The site on this bacterial HigA family addiction module antidote protein poses a mixed chemical problem. Its helices present nonpolar side chains alongside a glutamine and an aspartate, while a loop brings arginines, a threonine and polar backbone groups. A binder has to cover the nonpolar surface without leaving buried polar groups short of partners.

Target sequence: MPTRAKRTAPSRRQPTHPGAILRQDVLPALALSVTHAARDLRVTRQTLHRLLSESTSVTPDMAVRLGKFCGNGPELWMRMQAAYDLWKAERALQDQVRAIPNRARRRPRLLPGGLRGDKPTRRGVRAEAP

The starting design is a helical minibinder of 85 residues: GKEEAIEIIKKILSELAKEFEKVKNNIGEFVKFLPALEEEFERIMEEAEEAGVSDEVVKELIEKVKDEKLREILERKLRNYIASQ

Predicted starting complex, target first:
């Protein structure tokens, strides 16, 4: 075993909500009011306020708007929201997930002598047996 | 030891400051930088925890960051880290 324990799992801390990034970092850096930013994003002030307060999620629609607005594309906004949502779901479902079996654990044999190969990106090695 | 961890943390902070200078005036690049900043902050706290360097010492090192905006971001991350303990 390495001296450092395996740190394969991400941090257990709550990821930053993308609304917090907008509130704390983006709008101040642009010196923009919520009213002006909402106008630029073509959303209502109420919609933007809910995002800034972290009471609503970045949707794909909003990610596209933010990606153009900031010039960084939509993908990071979606990744931040997904990380936040996954963290919350993992905490909320911890006991329930413990009861779910891991069908891949204990070294599954993905290629037992040329079994099925038709999978999307990695399907050539995965079997779809019953 | 603690002294070695403190030097590592100082190097991480110095590297962050250099990278921040490249992006701080372009909001799109700044937002793209934030995941790397988070990873490096996690490295700082990991080094501190493993060596027994207190959160107060980490705070002191962060307070020495010259760029006010980067310092504010790191101080906020430290406050959130402490509150989550």
């Amino acid at each position: 075993m390495p001296t450092r324990a395996k740190r394969t799992a991400p941090s257990r801390r709550q990821p930053t909500h993308p609304g917090a990034i907008l509130r704390q970092d983006v709008l101040p850096a642009l010196a923009l009011s919520v009213t002006h930013a909402a106008r630029d994003l073509r959303v209502t002030r109420q919609t933007l306020h809910r995002l800034l307060s972290e009471s609503t999620s970045v949707t794909p629609d909003m990610a596209v708007r933010l990606g153009k607005f900031c010039g960084n594309g939509p993908e990071l906004w979606m990744r931040m929201q997904a990380a936040y949502d996954l963290w919350k779901a993992e905490r909320a479902l911890q006991d329930q997930v413990r009861a779910i079996p891991n069908r891949a654990r204990r070294r599954p044999r993905l290629l037992p002598g040329g079994l099925r190969g038709d999978k999307p990106t990695r399907r050539g090695v995965r079997a779809e047996a019953p | 030891g603690k002294e070695e961890a403190i030097e590592i943390i100082k190097k991480i902070l110095s590297e962050l400051a250099k990278e921040f200078e490249k992006v701080k005036n372009n909001i799109g690049e700044f937002v793209k930088f934030l995941p790397a900043l988070e990873e490096e902050f996690e490295r700082i706290m990991e080094e501190a925890e493993e060596a027994g360097v207190s959160d107060e010492v980490v705070k002191e090192l962060i307070e020495k960051v010259k760029d006010e905006k980067l310092r504010e971001i790191l101080e906020r991350k430290l406050r959130n880290y402490i509150a989550s303990q």

Every structure and outcome described here is computed, and none has been confirmed by experiment. In the starting model, helix 2 of the binder lays I27, F30, V31, L34 and P35 against the target's helices, and its E42 forms a salt bridge with target R13. From helix 4, binder R76 meets target Q24 and D25, and binder Y81 rests against target R13.

## Trial 1: E47->N

As a result of E47->N, predicted affinity holds. Binder E47, in helix 2, only grazes target R4, and the shorter, neutral asparagine finds no lasting partner. The negative charge here seems to contribute little, and the starting design remains the running best.

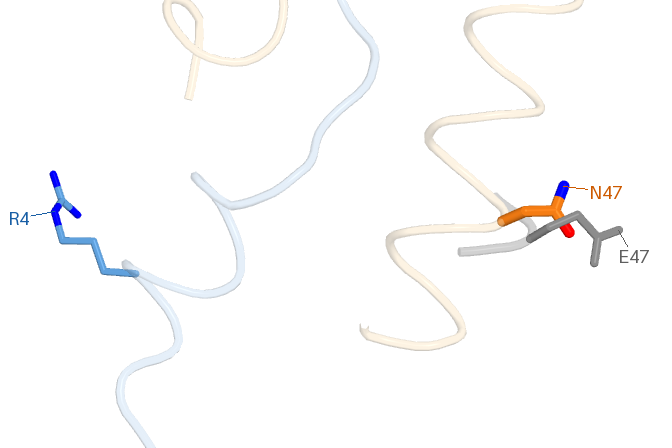
E47->N is shown with target R4, with the old side chain in gray, the new one in orange and the target residue in blue. Here and below, any dashes link polar atoms that lie close in one sampled model; the text goes by what most predictions agree on, which may be fewer bonds.

## Trial 2: E46->P

If the binder undergoes E46->P, its complex with the target is predicted to form more readily. The helix 2 glutamate brushes target R7, and proline makes similarly faint contact with target R7 and P10. The pose shifts, however: the backbone of binder G28 gains a hydrogen bond to target N72, and binder K32 and P35 settle against target L76 and M80, respectively. Proline tends to distort helices, so the benefit may come from reseating helix 2. The replacement is carried forward.

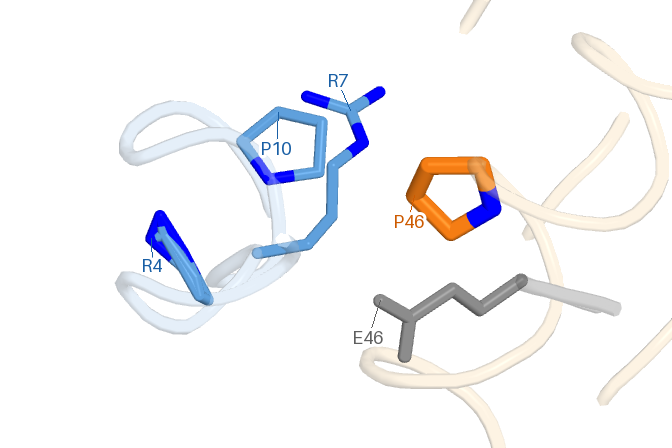
E46->P is shown with target R4, R7 and P10.

## Trial 3: E72->I

Applied to the running best, E72->I disfavors binding in the model. Binder E72, in helix 4, lies near the similarly charged target D25, whereas isoleucine makes no stable contact. Removing a repulsion might be expected to help, but the binder moves and its P35 loses contact with target M80. That rearrangement may outweigh any electrostatic relief, and E72 stays.

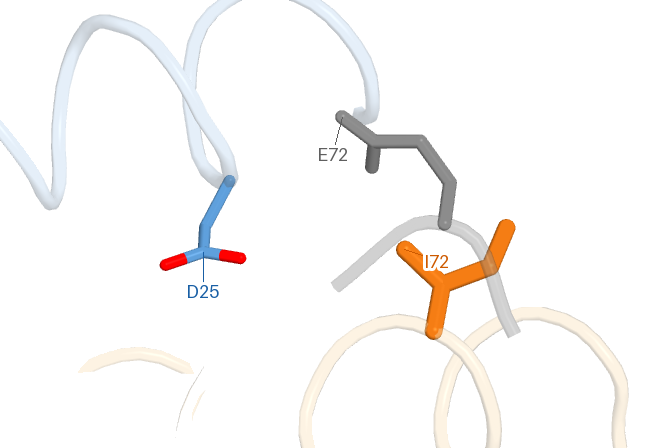
E72->I is shown with target D25.

## Trial 4: E38->N

E38->N appears detrimental to predicted binding. From helix 2, binder E38 hydrogen bonds to both the side chain and the backbone of target T16. Asparagine, neutral and one carbon shorter, keeps only the side-chain bond. The pose also changes, separating binder P35 from target M80 and breaking the hydrogen bond between binder K77 and target T16. Glutamate's reach or charge probably helps hold this loop, and it is retained.

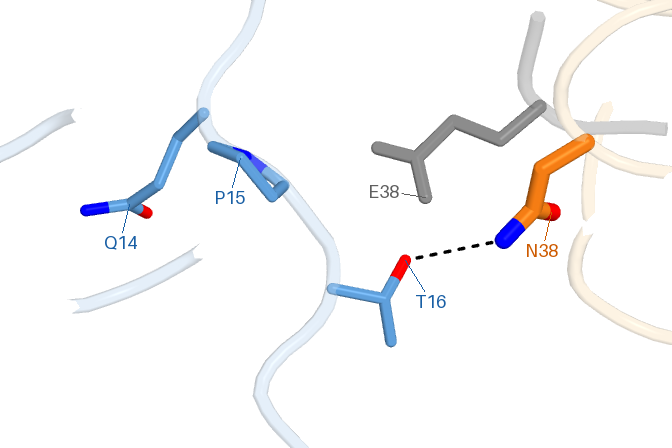
E38->N is shown with target Q14, P15 and T16.

## Trial 5: R76->D

R76->D in the binder, when compared with the running best, produces far looser predicted binding. The helix 4 arginine lies against target Q24, hydrogen bonds to it and forms a salt bridge with target D25. With aspartate, the binder cannot be placed reliably, so its new contacts are unknown. Turning an attraction to target D25 into a repulsion is a plausible cause. The replacement is dropped.

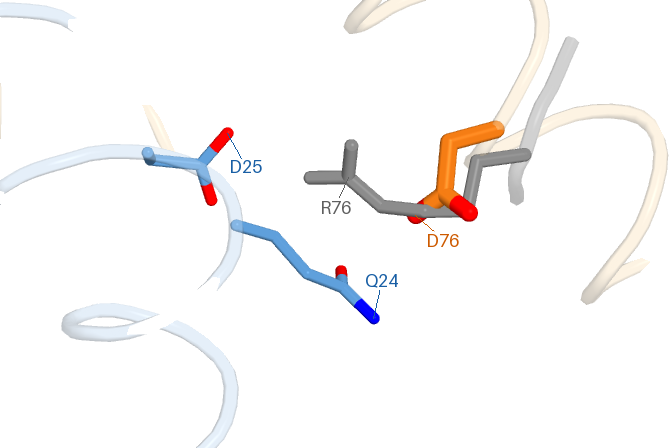
R76->D is shown with target Q24 and D25.

## Trial 6: N80->E

As a result of N80->E, predicted affinity increases. Binder N80, in helix 4, has no regular partner, but glutamate forms a salt bridge with target R13, and binder E38 now pairs with that arginine too. Hydrogen bonds from binder R76 to target Q24 and from binder S84 to target R13 are lost. The added charge pairing seems to more than compensate, and N80->E joins E46->P in the running best.

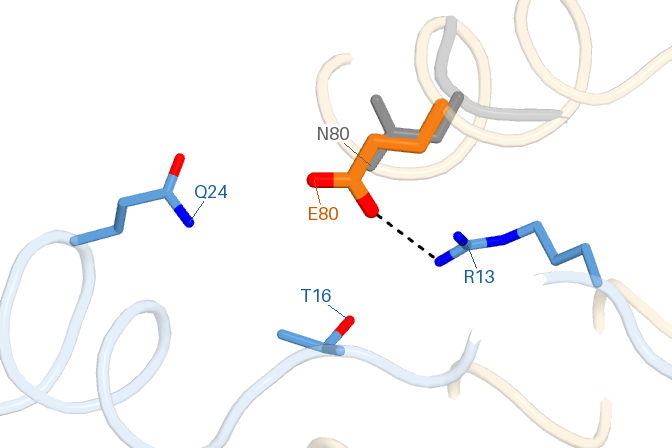
N80->E is shown with target R13, T16 and Q24.

## Trial 7: F30->H

If the binder undergoes F30->H, the complex is expected to form less readily. The phenyl ring in helix 2 rests on target D25, which the smaller, more polar histidine hardly reaches. Binder L34 gains contact with target I21, but that does not rescue the design. Even beside an acidic residue, this position seems to benefit more from surface coverage than from polarity, and F30 stays.

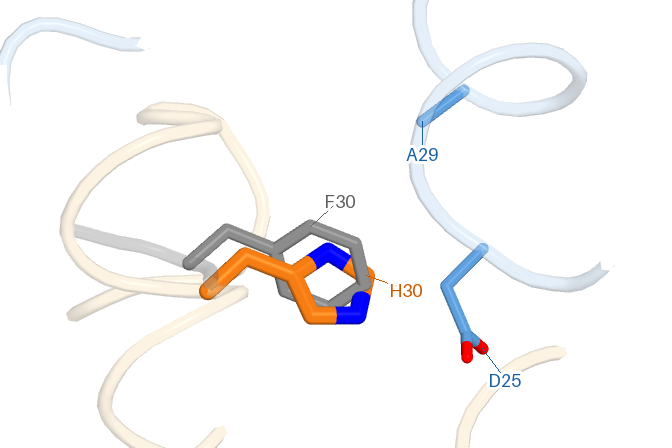
F30->H is shown with target D25 and A29.

## Trial 8: R76->K

Applied to the running best, R76->K strongly disfavors modelled binding. Lysine hydrogen bonds to target Q24 but reproduces neither arginine's packing there nor its salt bridge with target D25. Binder I27 also loses contact with target C70. Since both lysine and aspartate do so badly, the position appears to need arginine's length and flat guanidinium group as well as its positive charge. R76 is kept.

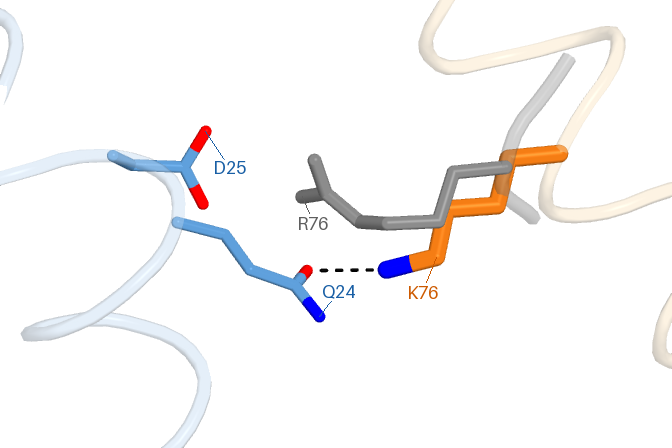
R76->K is shown with target Q24 and D25.

## Trial 9: I27->F

I27->F appears highly detrimental to computed binding. The helix 2 isoleucine nestles against target V26, L30 and C70, whereas the phenylalanine variant yields no dependable arrangement of the complex. Both side chains are hydrophobic, so the likely difficulty is shape: a broad, rigid ring may not fit where a compact, branched chain does. I27 stays.

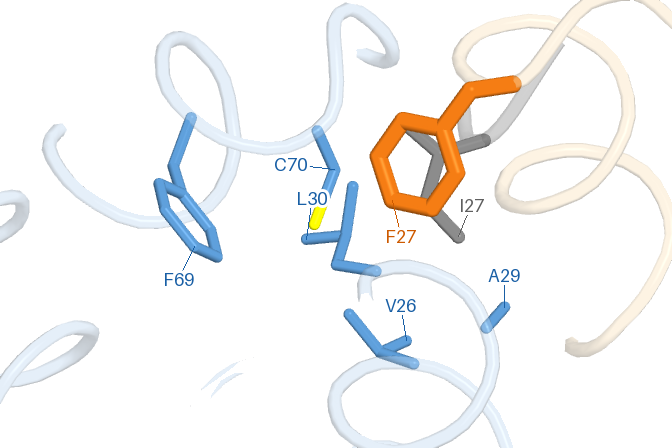
I27->F is shown with target V26, A29, L30, F69 and C70.

## Trial 10: E38->Q

Compared with the running best, E38->Q produces looser predicted binding. Binder E38 now has a salt bridge with target R13 as well as its hydrogen bonds to target T16, while glutamine merely skims T16. Binder E42 and S84 also lose interactions with target R13, although binder K32 gains contact with target N72. Glutamine has the same reach as glutamate, which suggests that the carboxylate itself matters. The replacement is discarded.

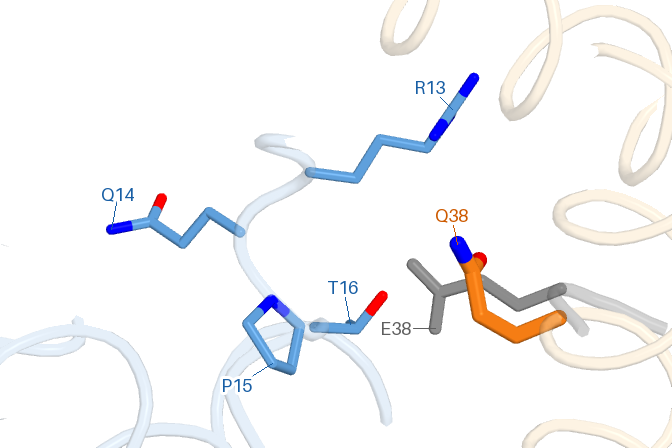
E38->Q is shown with target R13, Q14, P15 and T16.

## Trial 11: K77->N

As a result of K77->N, modelled affinity increases. The helix 4 lysine hydrogen bonds to target T16, and asparagine bonds to target R13 instead. Binder E38 fits more closely against both residues and binder L34 meets target I21, although binder E42 loses its salt bridge with target R13. Removing a long, positive side chain may make this part of the binder more hospitable to the target's arginine. The running best becomes E46->P + K77->N + N80->E.

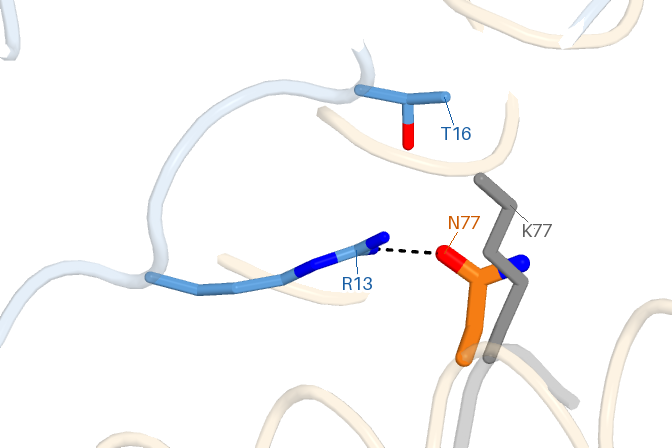
K77->N is shown with target R13 and T16.

## Trial 12: E38->N

If this updated binder undergoes E38->N, the complex is predicted to form less readily. Asparagine offers a hydrogen bond to target R13 in place of glutamate's salt bridge, its hydrogen bonds to target T16 and its packing against both. Binder E42 regains its salt bridge with target R13, but binder E80 no longer lies against that arginine. The preference for glutamate thus survives the changes in helix 4, and E38 stays.

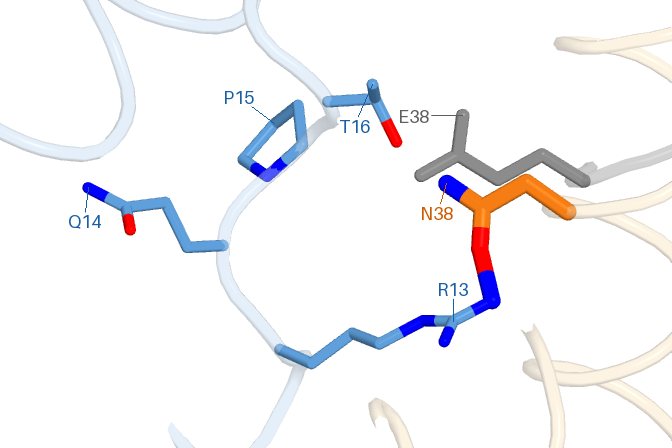
E38->N is shown with target R13, Q14, P15 and T16.

## Trial 13: E50->D

Applied to the running best, E50->D is binding-neutral in the model. Neither glutamate nor aspartate at this helix 2 position keeps in contact with the target, so shortening the side chain while preserving its charge presumably has little to disturb. The running best is unchanged.

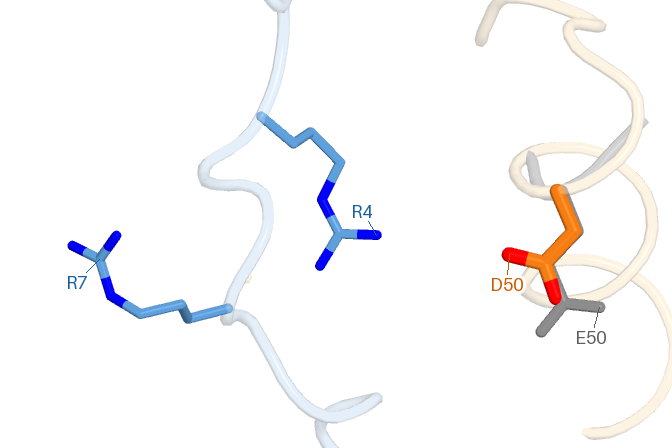
E50->D is shown with target R4 and R7.

## Trial 14: E47->Y

E47->Y appears inconsequential for predicted binding. Binder E47 has no persistent target contact in the running best, and the large aromatic ring does not create one. Together with the asparagine result, this suggests that the position lies outside the working interface. The replacement is not adopted.

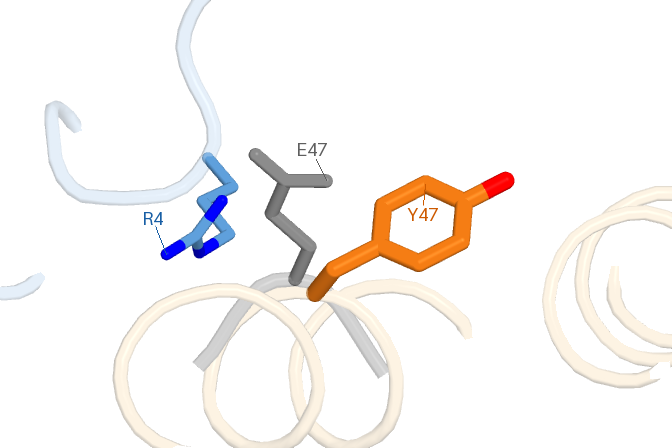
E47->Y is shown with target R4.

## Trial 15: K69->T

K69->T, when compared with the running best, produces about equivalent computed binding. The helix 4 lysine makes only glancing contact with target Q24 and D25, and threonine engages neither. A positive charge that is merely near target D25 seems to add little, unlike the salt bridge made by binder R76. K69 remains.

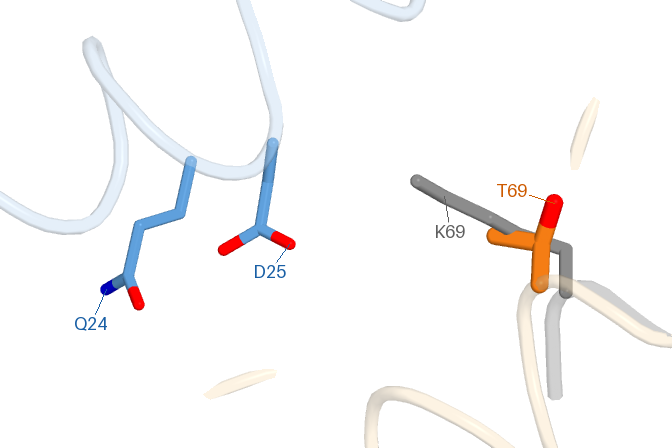
K69->T is shown with target Q24 and D25.

## Trial 16: I73->V

With I73->V, predicted affinity holds. Both side chains at this helix 4 position touch target D25 only lightly, so the carbon that valine lacks probably buries little target surface. The running best keeps I73.

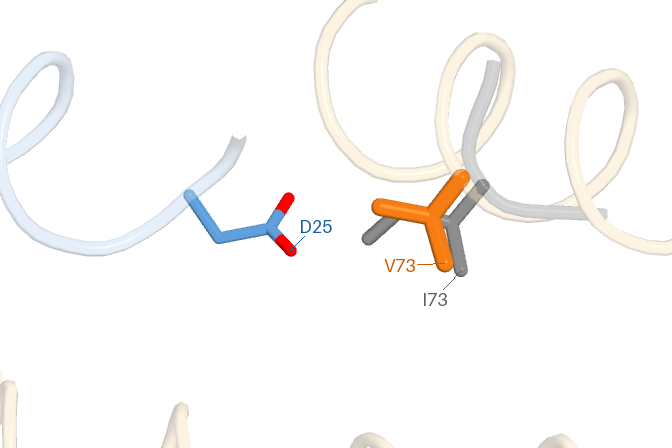
I73->V is shown with target D25.

## Trial 17: E38->I

If the binder undergoes E38->I, the complex is expected to form far less readily. Isoleucine's side chain can make neither the salt bridge with target R13 nor the hydrogen bonds to target T16, and it scarcely meets either residue. Binder E80 also loses its packing against target R13. New salt bridges from binder E42 and E49 to target R13 and R4, respectively, do not make up the loss. A nonpolar side chain seems to suit this loop even less than the amides do, and E38 is retained.

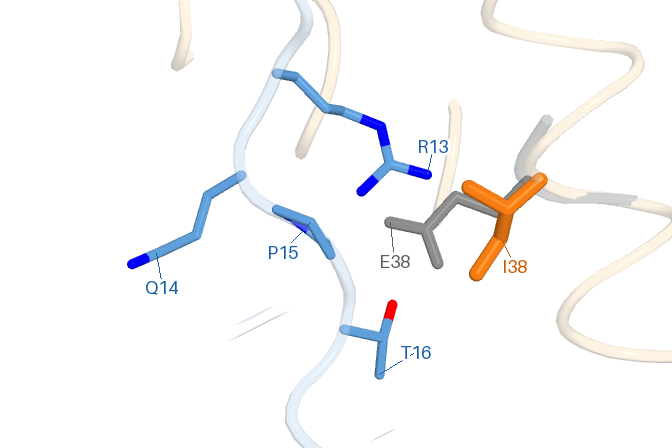
E38->I is shown with target R13, Q14, P15 and T16.

## The final design and the target's preferences

The overall best design carries E46->P + K77->N + N80->E. Its interface is modelled with confidence, and its predicted binding is far better than that of the starting design.

Final sequence: GKEEAIEIIKKILSELAKEFEKVKNNIGEFVKFLPALEEEFERIMPEAEEAGVSDEVVKELIEKVKDEKLREILERNLREYIASQ

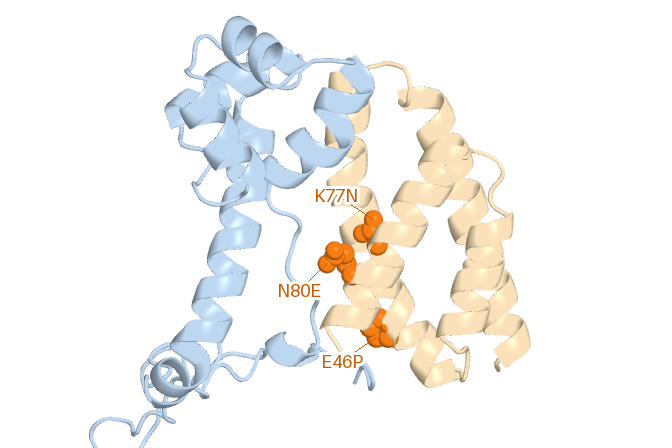
The final complex is shown with the target in pale blue, the binder in pale orange and the side chains that differ from the start as orange spheres.

Against the target's helices, the predictions favor a well-fitted nonpolar face on binder helix 2. This means a compact, branched I27 against target V26, L30 and C70, and the phenyl ring of F30 over target D25. Binder V31, L34 and P35 extend that face across target I21, W77 and M80, and the backbone of binder G28 hydrogen bonds to target C70 and N72, although no trial varies these positions. Proline at binder position 46 seems to help indirectly, in a way that may be particular to this scaffold.

The polar parts of the site call for specific partners. Target Q24 and D25 are best served by arginine at binder position 76. Target R13 and T16 are best served by glutamate at position 38, supported by a neutral asparagine at 77 and another glutamate at 80, which lies against R13 in the final model.

The predictions argue against a bulky ring at binder position 27, histidine at 30, loss of the carboxylate at 38, isoleucine at 72, and either aspartate or the seemingly conservative lysine at 76. The replacements tried at positions 47, 50, 69 and 73 make little difference. What the models favor is a snug nonpolar face combined with charged side chains whose length and shape, as well as their sign, match their partners on the target.